# Fitting a nanobody to a RelE/ParE family toxin

A tryptophan sits on a strand of this binding site, offering a broad aromatic surface among tyrosines and aliphatic side chains. It belongs to the target, a RelE/ParE family toxin from a type II toxin-antitoxin system of Mogibacterium. Nothing here is measured in a lab: structures and outcomes alike are computed predictions.

Target: MRQYRIYITEQAEGHLSSIKNYYIEQLNSPEMAINTLRLLRSGIKKLEFMPYRIKRIDEMPWRELGYRKLKINNYYIYYWINDKKSEVYVIAIIYTKMDQKGQLSKL

Starting nanobody: QLQLVESGGGLVQAGGSMRLSCAASGFSDIVWMGWHRQAPGKQRELVAKIIGGGTYYDDSVKGRFTISRDNTKNTVYLQMNSLKVEDTAVYYCAALVKGTGTAKNYWGQGTQVTVSS

Predicted complex (target, then binder):
Amino acid sequence: MRQYRIYITEQAEGHLSSIKNYYIEQLNSPEMAINTLRLLRSGIKKLEFMPYRIKRIDEMPWRELGYRKLKINNYYIYYWINDKKSEVYVIAIIYTKMDQKGQLSKL
Amino acid sequence: QLQLVESGGGLVQAGGSMRLSCAASGFSDIVWMGWHRQAPGKQRELVAKIIGGGTYYDDSVKGRFTISRDNTKNTVYLQMNSLKVEDTAVYYCAALVKGTGTAKNYWGQGTQVTVSS
Repeated sequence: MRQYRIYITEQAEGHLSSIKNYYIEQLNSPEMAINTLRLLRSGIKKLEFMPYRIKRIDEMPWRELGYRKLKINNYYIYYWINDKKSEVYVIAIIYTKMDQKGQLSKL
Repeated sequence: QLQLVESGGGLVQAGGSMRLSCAASGFSDIVWMGWHRQAPGKQRELVAKIIGGGTYYDDSVKGRFTISRDNTKNTVYLQMNSLKVEDTAVYYCAALVKGTGTAKNYWGQGTQVTVSS
């Protein structure tokens, strides 16, 4: 089974930090922050194998660019596959209730 | 030294054309390159991106702008046709560069494009 190397972009790391701070600051729950980040990072790690198992997103033009999304908890993890080099790039982690097209257009 | 250097900006009349260039030097592992712009009083927005042979264009420029890349020179181009006054902005070159387990965005200093009526 082919193993892909995972690269997390700076903006996706920023998204993880913002999610952490939300649970700590708004919900006053460091335990929820730890658990949520653990789930998100575990989902990302699973992309090491068969990242094509999830179809491309429907939204144009990102579908043509090959963007895919994985839902974990209340978040979409957006990623892109460089198949020739066996690499996966995590592009963004966006709360499901946000304007997805608006968030992706900023990246 | 790692740098992105834009060129080709300036003043142009509406309906005209302009070509921007961005040369990347000192980078060895560029994942994608693209162009953003920032109009006065507005947030920076993605204009065009080239990644893995695919292209993205913002709806406001689709059909008028063309992004291309010369991988032998690590240079990206933005051909801008049928320019409109609303295309007036500072245009920034951007690149995503992979490191060890991470990827980082790099930005040029920007080049001014002014479209006069």

Numbering is sequential along each chain and follows no antibody scheme. Target residues are marked as such, and all others are the binder's. Each mutant is built on the current lead, initially the starting nanobody, and compared with it.

## The CDR loops and the target's strands

Mutant 1. What is the predicted net effect of Gly101→Phe + Thr102→Leu on binding?

Result: Essentially none, so the current lead stays. These CDR3 positions only graze target Tyr7 and Ile8, before and after. The larger hydrophobic side chains apparently find little to bury themselves against.

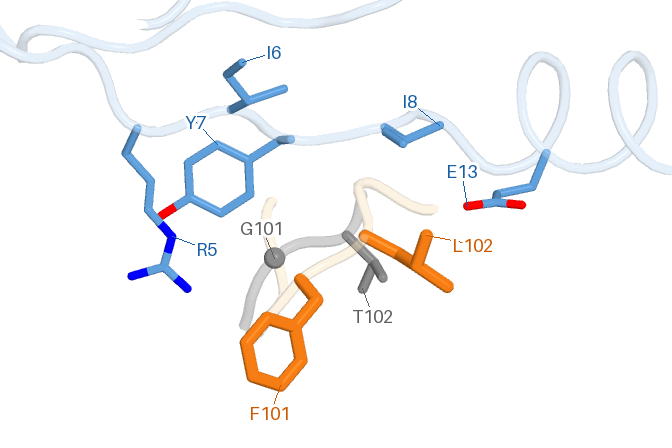
Gly101→Phe + Thr102→Leu near target Tyr7, Ile8 and Glu13, with old side chains gray, new ones orange and target residues blue. These views use one predicted model apiece and draw its polar contacts as dashes; only those that persist from model to model count as bonds in the text.

Mutant 2. Would Ile51→Asp + Tyr56→Ala + Gly101→Leu hurt the binder's grip?

Result: Yes, binding is predicted to weaken. In CDR2, Ile51 rests on target Leu65 and Trp80, while aspartate keeps only the tryptophan. Ala56 trades target Pro61 and Trp62 for Glu64 and Leu65, and position 101 stays peripheral. A charge on a hydrophobic patch is a plausible cost.

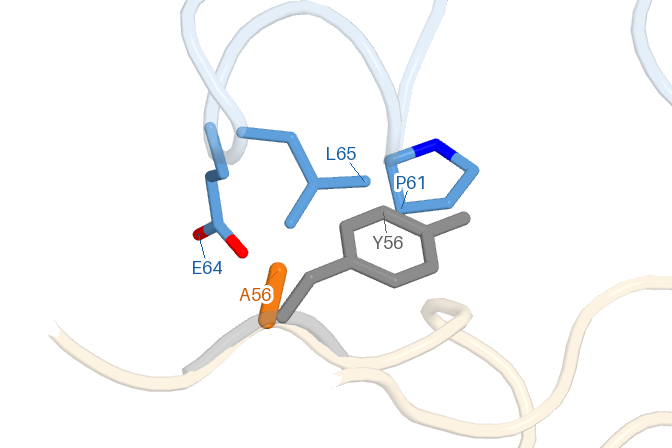
Tyr56→Ala near target Pro61, Glu64 and Leu65, with the old binder overlaid on the new pose.

Mutant 3. Does Leu96→Phe + Gly99→Ser + Asn105→Glu leave the target bound more firmly?

Result: No, far less firmly in the prediction, and with no reliable placement. In the current lead, Leu96 lies against target Thr9, Gly99 skims target Tyr7, and Asn105 hydrogen-bonds to target Gln11. Phenylalanine may crowd CDR3, or glutamate may repel target Glu10.

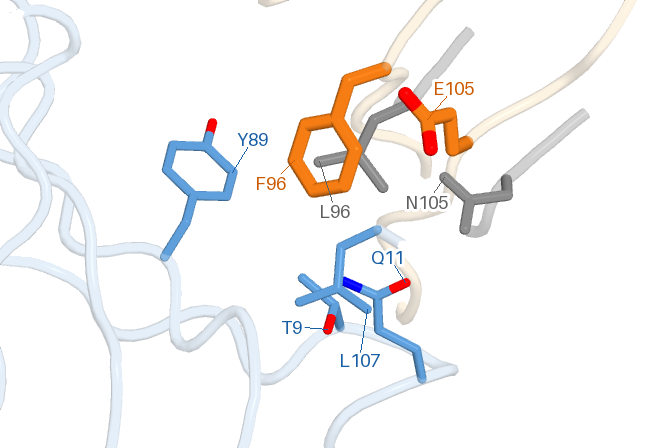
Leu96→Phe + Asn105→Glu near target Thr9, Gln11 and Tyr89.

Mutant 4. Would Leu96→Val + Ala103→Gln + Lys104→His count as affinity maturation?

Result: No, predicted affinity erodes sharply, and the new contacts are uncertain. Ala103 pairs its backbone with those of target Ile8 and Glu10 and fits against target Thr9 and Tyr89. Glutamine may be too long there, although the contacts of Leu96 with target Thr9 and Lys104 with target Glu10 are also at stake.

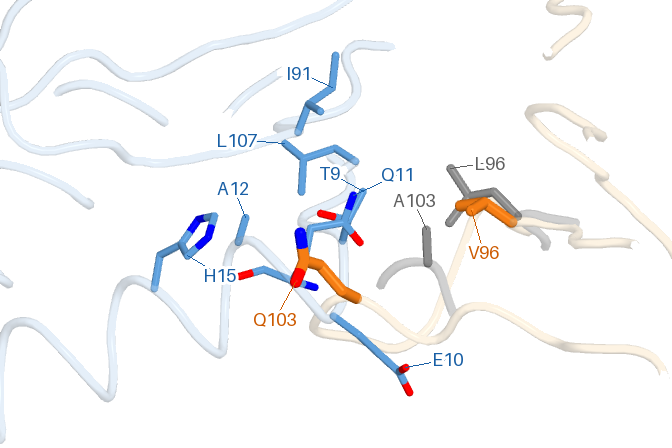
Leu96→Val + Ala103→Gln, overlaid on the earlier pose, near target Thr9, Glu10 and Gln11.

Mutant 5. Could Val31→Trp + Lys98→Trp + Thr102→Phe weaken the interaction?

Result: Yes, it is expected to weaken greatly, and no trustworthy complex emerges. Tryptophan cannot reproduce the salt bridge from Lys98 to target Glu87. It may also be too bulky in CDR1, where Val31 meets target Tyr89.

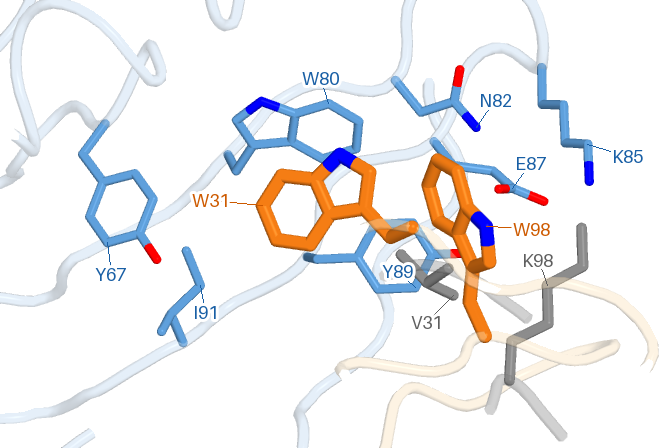
Val31→Trp + Lys98→Trp near target Trp80, Glu87 and Tyr89.

Mutant 6. What is the net effect of Thr55→Val + Tyr56→Met + Ala103→Asn?

Result: A large predicted loss, with the binding geometry unresolved. Thr55 has little contact to lose, whereas Tyr56 covers target Pro61, Trp62 and Leu65. Ala103 is enlarged again, which suggests a size limit beside the paired backbones without proving one.

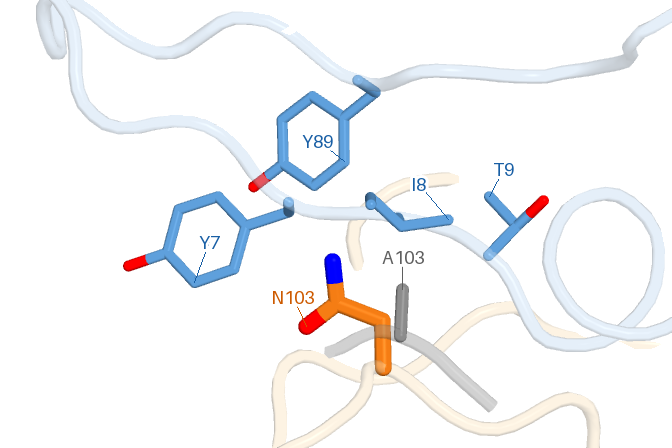
Ala103→Asn near target Ile8, Thr9 and Tyr89.

## The aromatic patch and its polar rim

Mutant 7. Would Val31→Pro + Leu96→Ile + Gly99→Arg hurt the binder's grip?

Result: No, predicted binding improves, and this becomes the current lead. Pro31 keeps the contact with target Tyr89, Ile96 loses steady contact with target Thr9, and Arg99 only brushes target Tyr7. The unchanged Trp32 now settles against target Thr9 and Tyr89, so the benefit may be indirect.

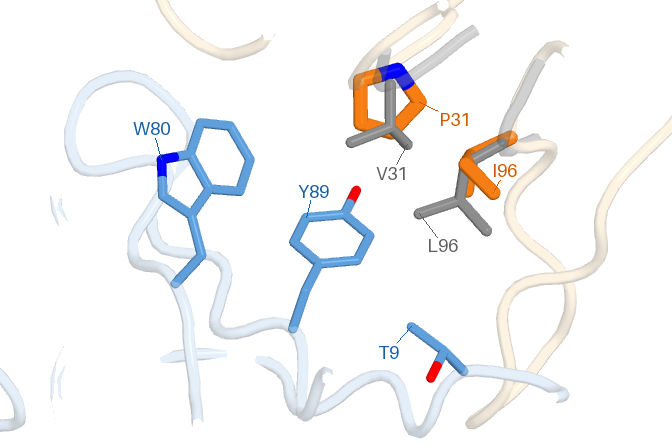
Val31→Pro + Leu96→Ile near target Thr9, Trp80 and Tyr89.

Mutant 8. Is the target held more firmly with Pro31→Val + Ile51→Arg + Asn105→Asp?

Result: No, the modelled hold is far weaker. The binder shifts, and Trp32 leaves target Thr9 and Tyr89. Val31 gains target Trp80, and Arg51 hydrogen-bonds to the backbone of target Leu65. However, arginine brings charge to a hydrophobic patch, and Asp105 sits near the like-charged target Glu10. These costs may outweigh the added contacts.

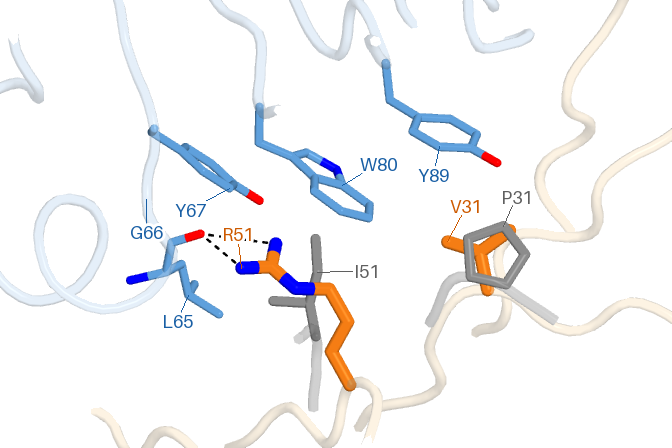
Pro31→Val + Ile51→Arg near target Leu65, Trp80 and Tyr89.

Mutant 9. Would Asp29→Ser + Thr102→Arg + Lys104→Tyr mature affinity?

Result: No, computed affinity falls. Arg102 forms a salt bridge with target Glu13 and Tyr104 leans on target Glu10, but Ser29 gives up the salt bridge to target Lys85. The contacts alone do not explain why this trade is unfavorable.

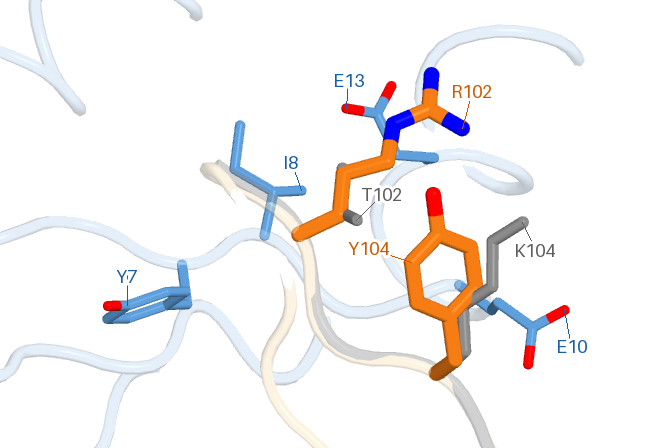
Thr102→Arg + Lys104→Tyr near target Glu10 and Glu13.

Mutant 10. Could Trp32→Met + Asn105→Tyr weaken the interaction?

Result: Yes, a large weakening is predicted. Trp32 spans target Thr9, Trp80, Tyr89 and Ile91, of which methionine reaches only Trp80. Tyr105 still hydrogen-bonds to target Gln11, but the bonds from position 105 to target Glu10 and from Gly101 to target Ile8 disappear. Both lost ring coverage and a disturbed CDR3 could contribute.

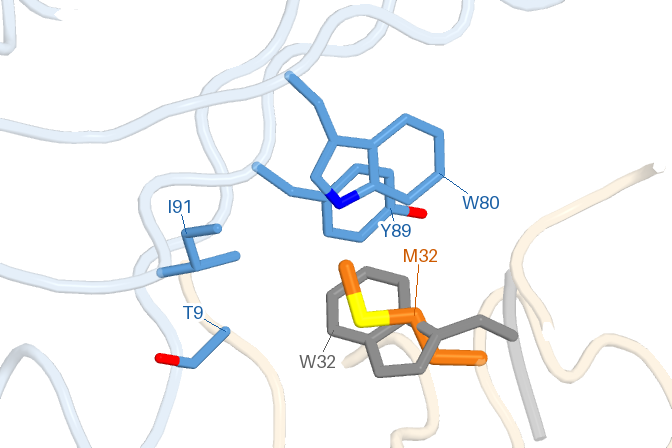
Trp32→Met near target Thr9, Trp80, Tyr89 and Ile91.

Mutant 11. What does Trp32→Leu + Ile51→Tyr do to binding overall?

Result: It brings a large computed loss and leaves the binder's position in doubt. Both original residues touch target Trp80. Leucine probably covers less than the indole ring, while tyrosine may overfill the space beside target Leu65.

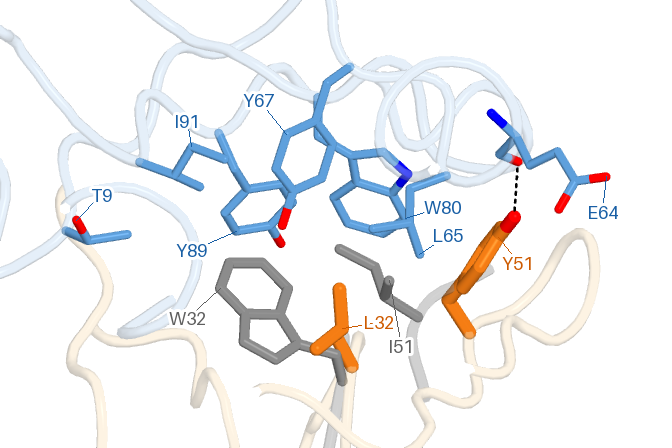
Trp32→Leu + Ile51→Tyr near target Leu65, Trp80 and Tyr89.

Mutant 12. Would Asp29→Glu + Gly101→Ile loosen the binder's grip?

Result: Yes, severely in the prediction, which gives no dependable arrangement. Glutamate retains the charge that pairs Asp29 with target Lys85, though with a longer reach. Gly101 makes a backbone hydrogen bond with target Ile8, and β-branched isoleucine may restrict that stretch of loop. Size alone seems an unlikely cause, since the starting design tolerates phenylalanine there.

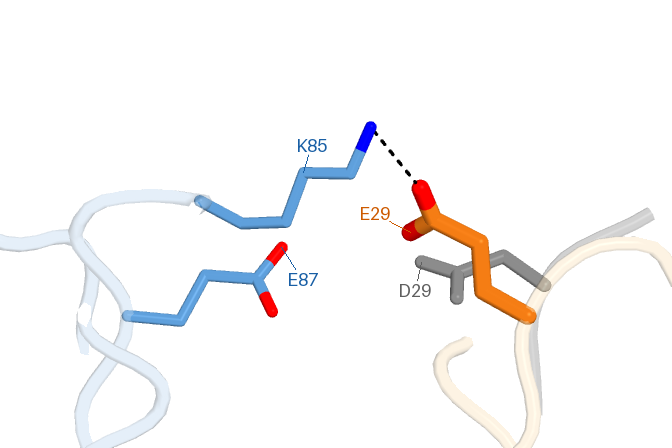
Asp29→Glu near target Lys85 and Glu87.

Mutant 13. Does Ile51→Leu + Gly101→Lys + Thr102→Gly secure the target more firmly?

Result: No, predicted binding is much weaker. Leu51 keeps target Leu65 and Trp80 and adds Tyr67, while Lys101 loses the backbone bond to target Ile8. That points tentatively to CDR3, which Gly102 may also make more flexible.

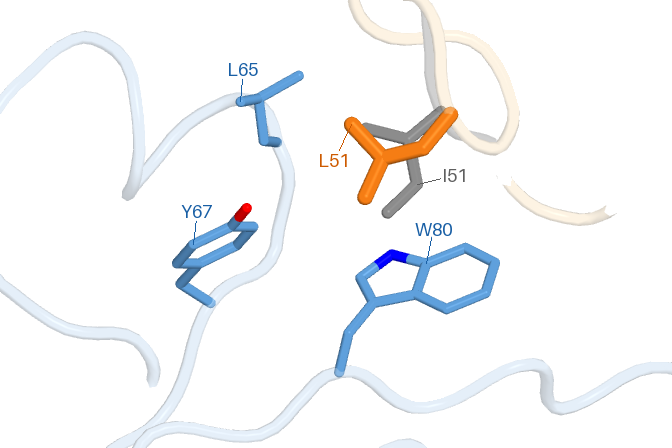
Ile51→Leu near target Leu65, Tyr67 and Trp80.

Mutant 14. Is Tyr56→Phe + Asn105→Gly an affinity-maturing pair?

Result: No, expected affinity drops steeply, and the complex is poorly defined. Phenylalanine preserves the ring that meets target Pro61 and Trp62, whereas glycine removes the amide that can bond to target Gln11. Position 105 is the likelier cause, though it is not tested alone.

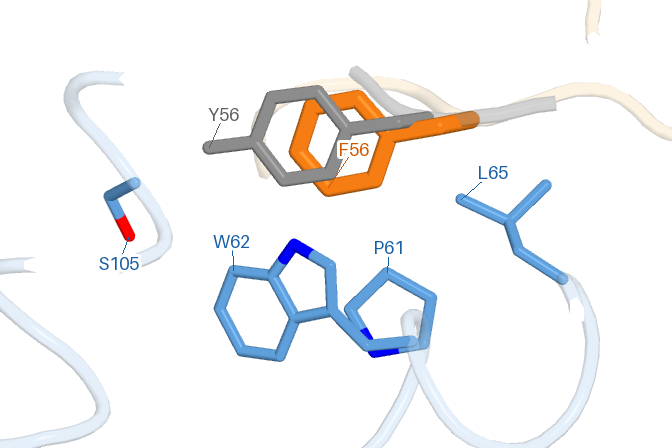
Tyr56→Phe near target Pro61, Trp62 and Leu65.

Mutant 15. Could Trp32→Pro + Gly52→Pro + Gly101→Gln weaken the interaction?

Result: Yes, weaker binding is predicted. Gln101 preserves the backbone bond to target Ile8, and Pro52 lies against target Trp80 and Asn82. Pro32, however, retains only target Trp80, and Pro31 loses target Tyr89. Thinner coverage by CDR1 is a reasonable explanation.

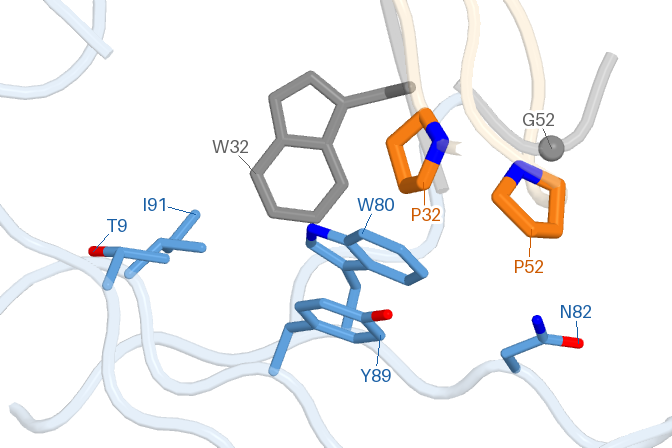
Trp32→Pro + Gly52→Pro near target Trp80, Asn82 and Tyr89.

## The helical flank and the neighboring strands

Mutant 16. What is the net effect of Gly54→Ser + Tyr56→Gly + Thr102→Trp?

Result: A predicted gain, making this the current lead. With the ring at 56 gone, framework Leu46 takes over target Pro61 and Trp62, and His36 hydrogen-bonds to the backbone of target Leu107. Trp102 rests on target Glu10, Ser54 stays marginal, and Gly101 loses its bond to target Ile8. Removing the tyrosine may let the framework approach, but the tryptophan could share the credit.

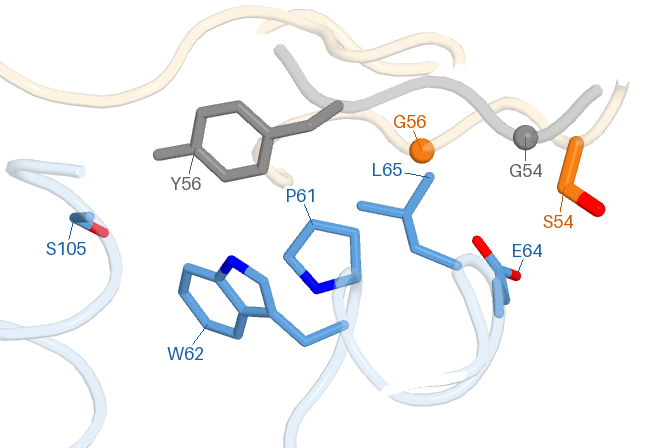
Gly54→Ser + Tyr56→Gly near target Pro61, Trp62, Glu64 and Leu65.

Mutant 17. Would Pro31→Val + Ile96→Leu hurt the binder's grip?

Result: No, modelled binding improves, and both reversions enter the current lead. Val31 reaches target Trp80 as well as Tyr89, and Leu96 touches target Thr9, as Ile96 does by this stage. Framework Gln43, Arg44 and Leu46 gain hydrogen bonds to target Gly102, Lys106 and Ser105, respectively. These gains seem to outweigh losing the Asp29 salt bridge and the contacts of Trp32 with target Thr9 and Trp80.

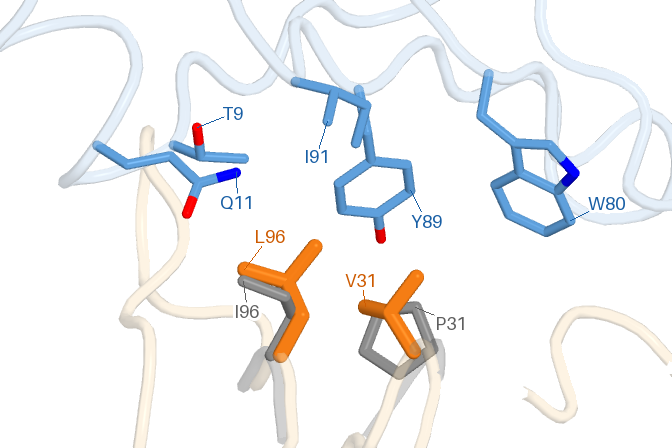
Pro31→Val + Ile96→Leu near target Thr9, Trp80 and Tyr89.

Mutant 18. Does Ile51→Glu + Gly56→Leu + Ala103→Tyr leave the target bound more firmly?

Result: No, predicted binding is far weaker, with no credible placement. Glutamate could bring charge against target Leu65 and Trp80, leucine could obstruct the framework's approach, and tyrosine could pry CDR3 from target Ile8 and Glu10. The three effects cannot be separated.

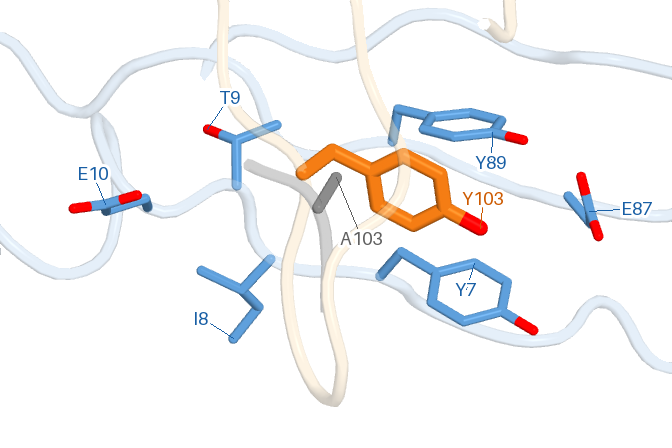
Ala103→Tyr near target Ile8, Thr9, Glu10 and Tyr89.

## The whole interface

The best design is mutant 17, predicted to bind far better than the starting nanobody. Its net changes are Gly54→Ser + Tyr56→Gly + Gly99→Arg + Thr102→Trp.

Final sequence: QLQLVESGGGLVQAGGSMRLSCAASGFSDIVWMGWHRQAPGKQRELVAKIIGGSTGYDDSVKGRFTISRDNTKNTVYLQMNSLKVEDTAVYYCAALVKRTGWAKNYWGQGTQVTVSS

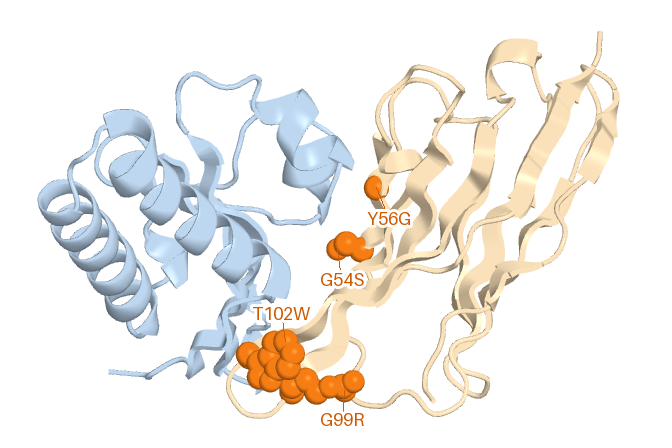
The final complex, with the target pale blue, the binder pale orange and side chains that differ from the start as orange spheres.

Every mutant combines changes, so preferences at single positions are inferences. Along target Ile8 to Gln11, the predictions favor a CDR3 with a small Ala103 for backbone pairing and a neutral, hydrogen-bonding Asn105. Every mutant replacing either suffers a large predicted loss. Leu96 on target Thr9, Trp102 on target Glu10 and a positive Lys98 opposite target Glu87 complete this loop's contacts.

Over target Leu65, Trp80 and Tyr89, the predictions favor compact hydrophobic side chains, Val31 and Ile51. They also favor keeping Trp32, although its contacts recede in the final design. At target Pro61, Trp62 and the C-terminus, the favored design has glycine at 56 and engages through framework His36, Gln43, Arg44 and Leu46.

The predictions argue against bulk at 103, acidic residues at 105, charge at 51 and smaller residues at 32, and none of the mutants replacing Gly101 shows a gain.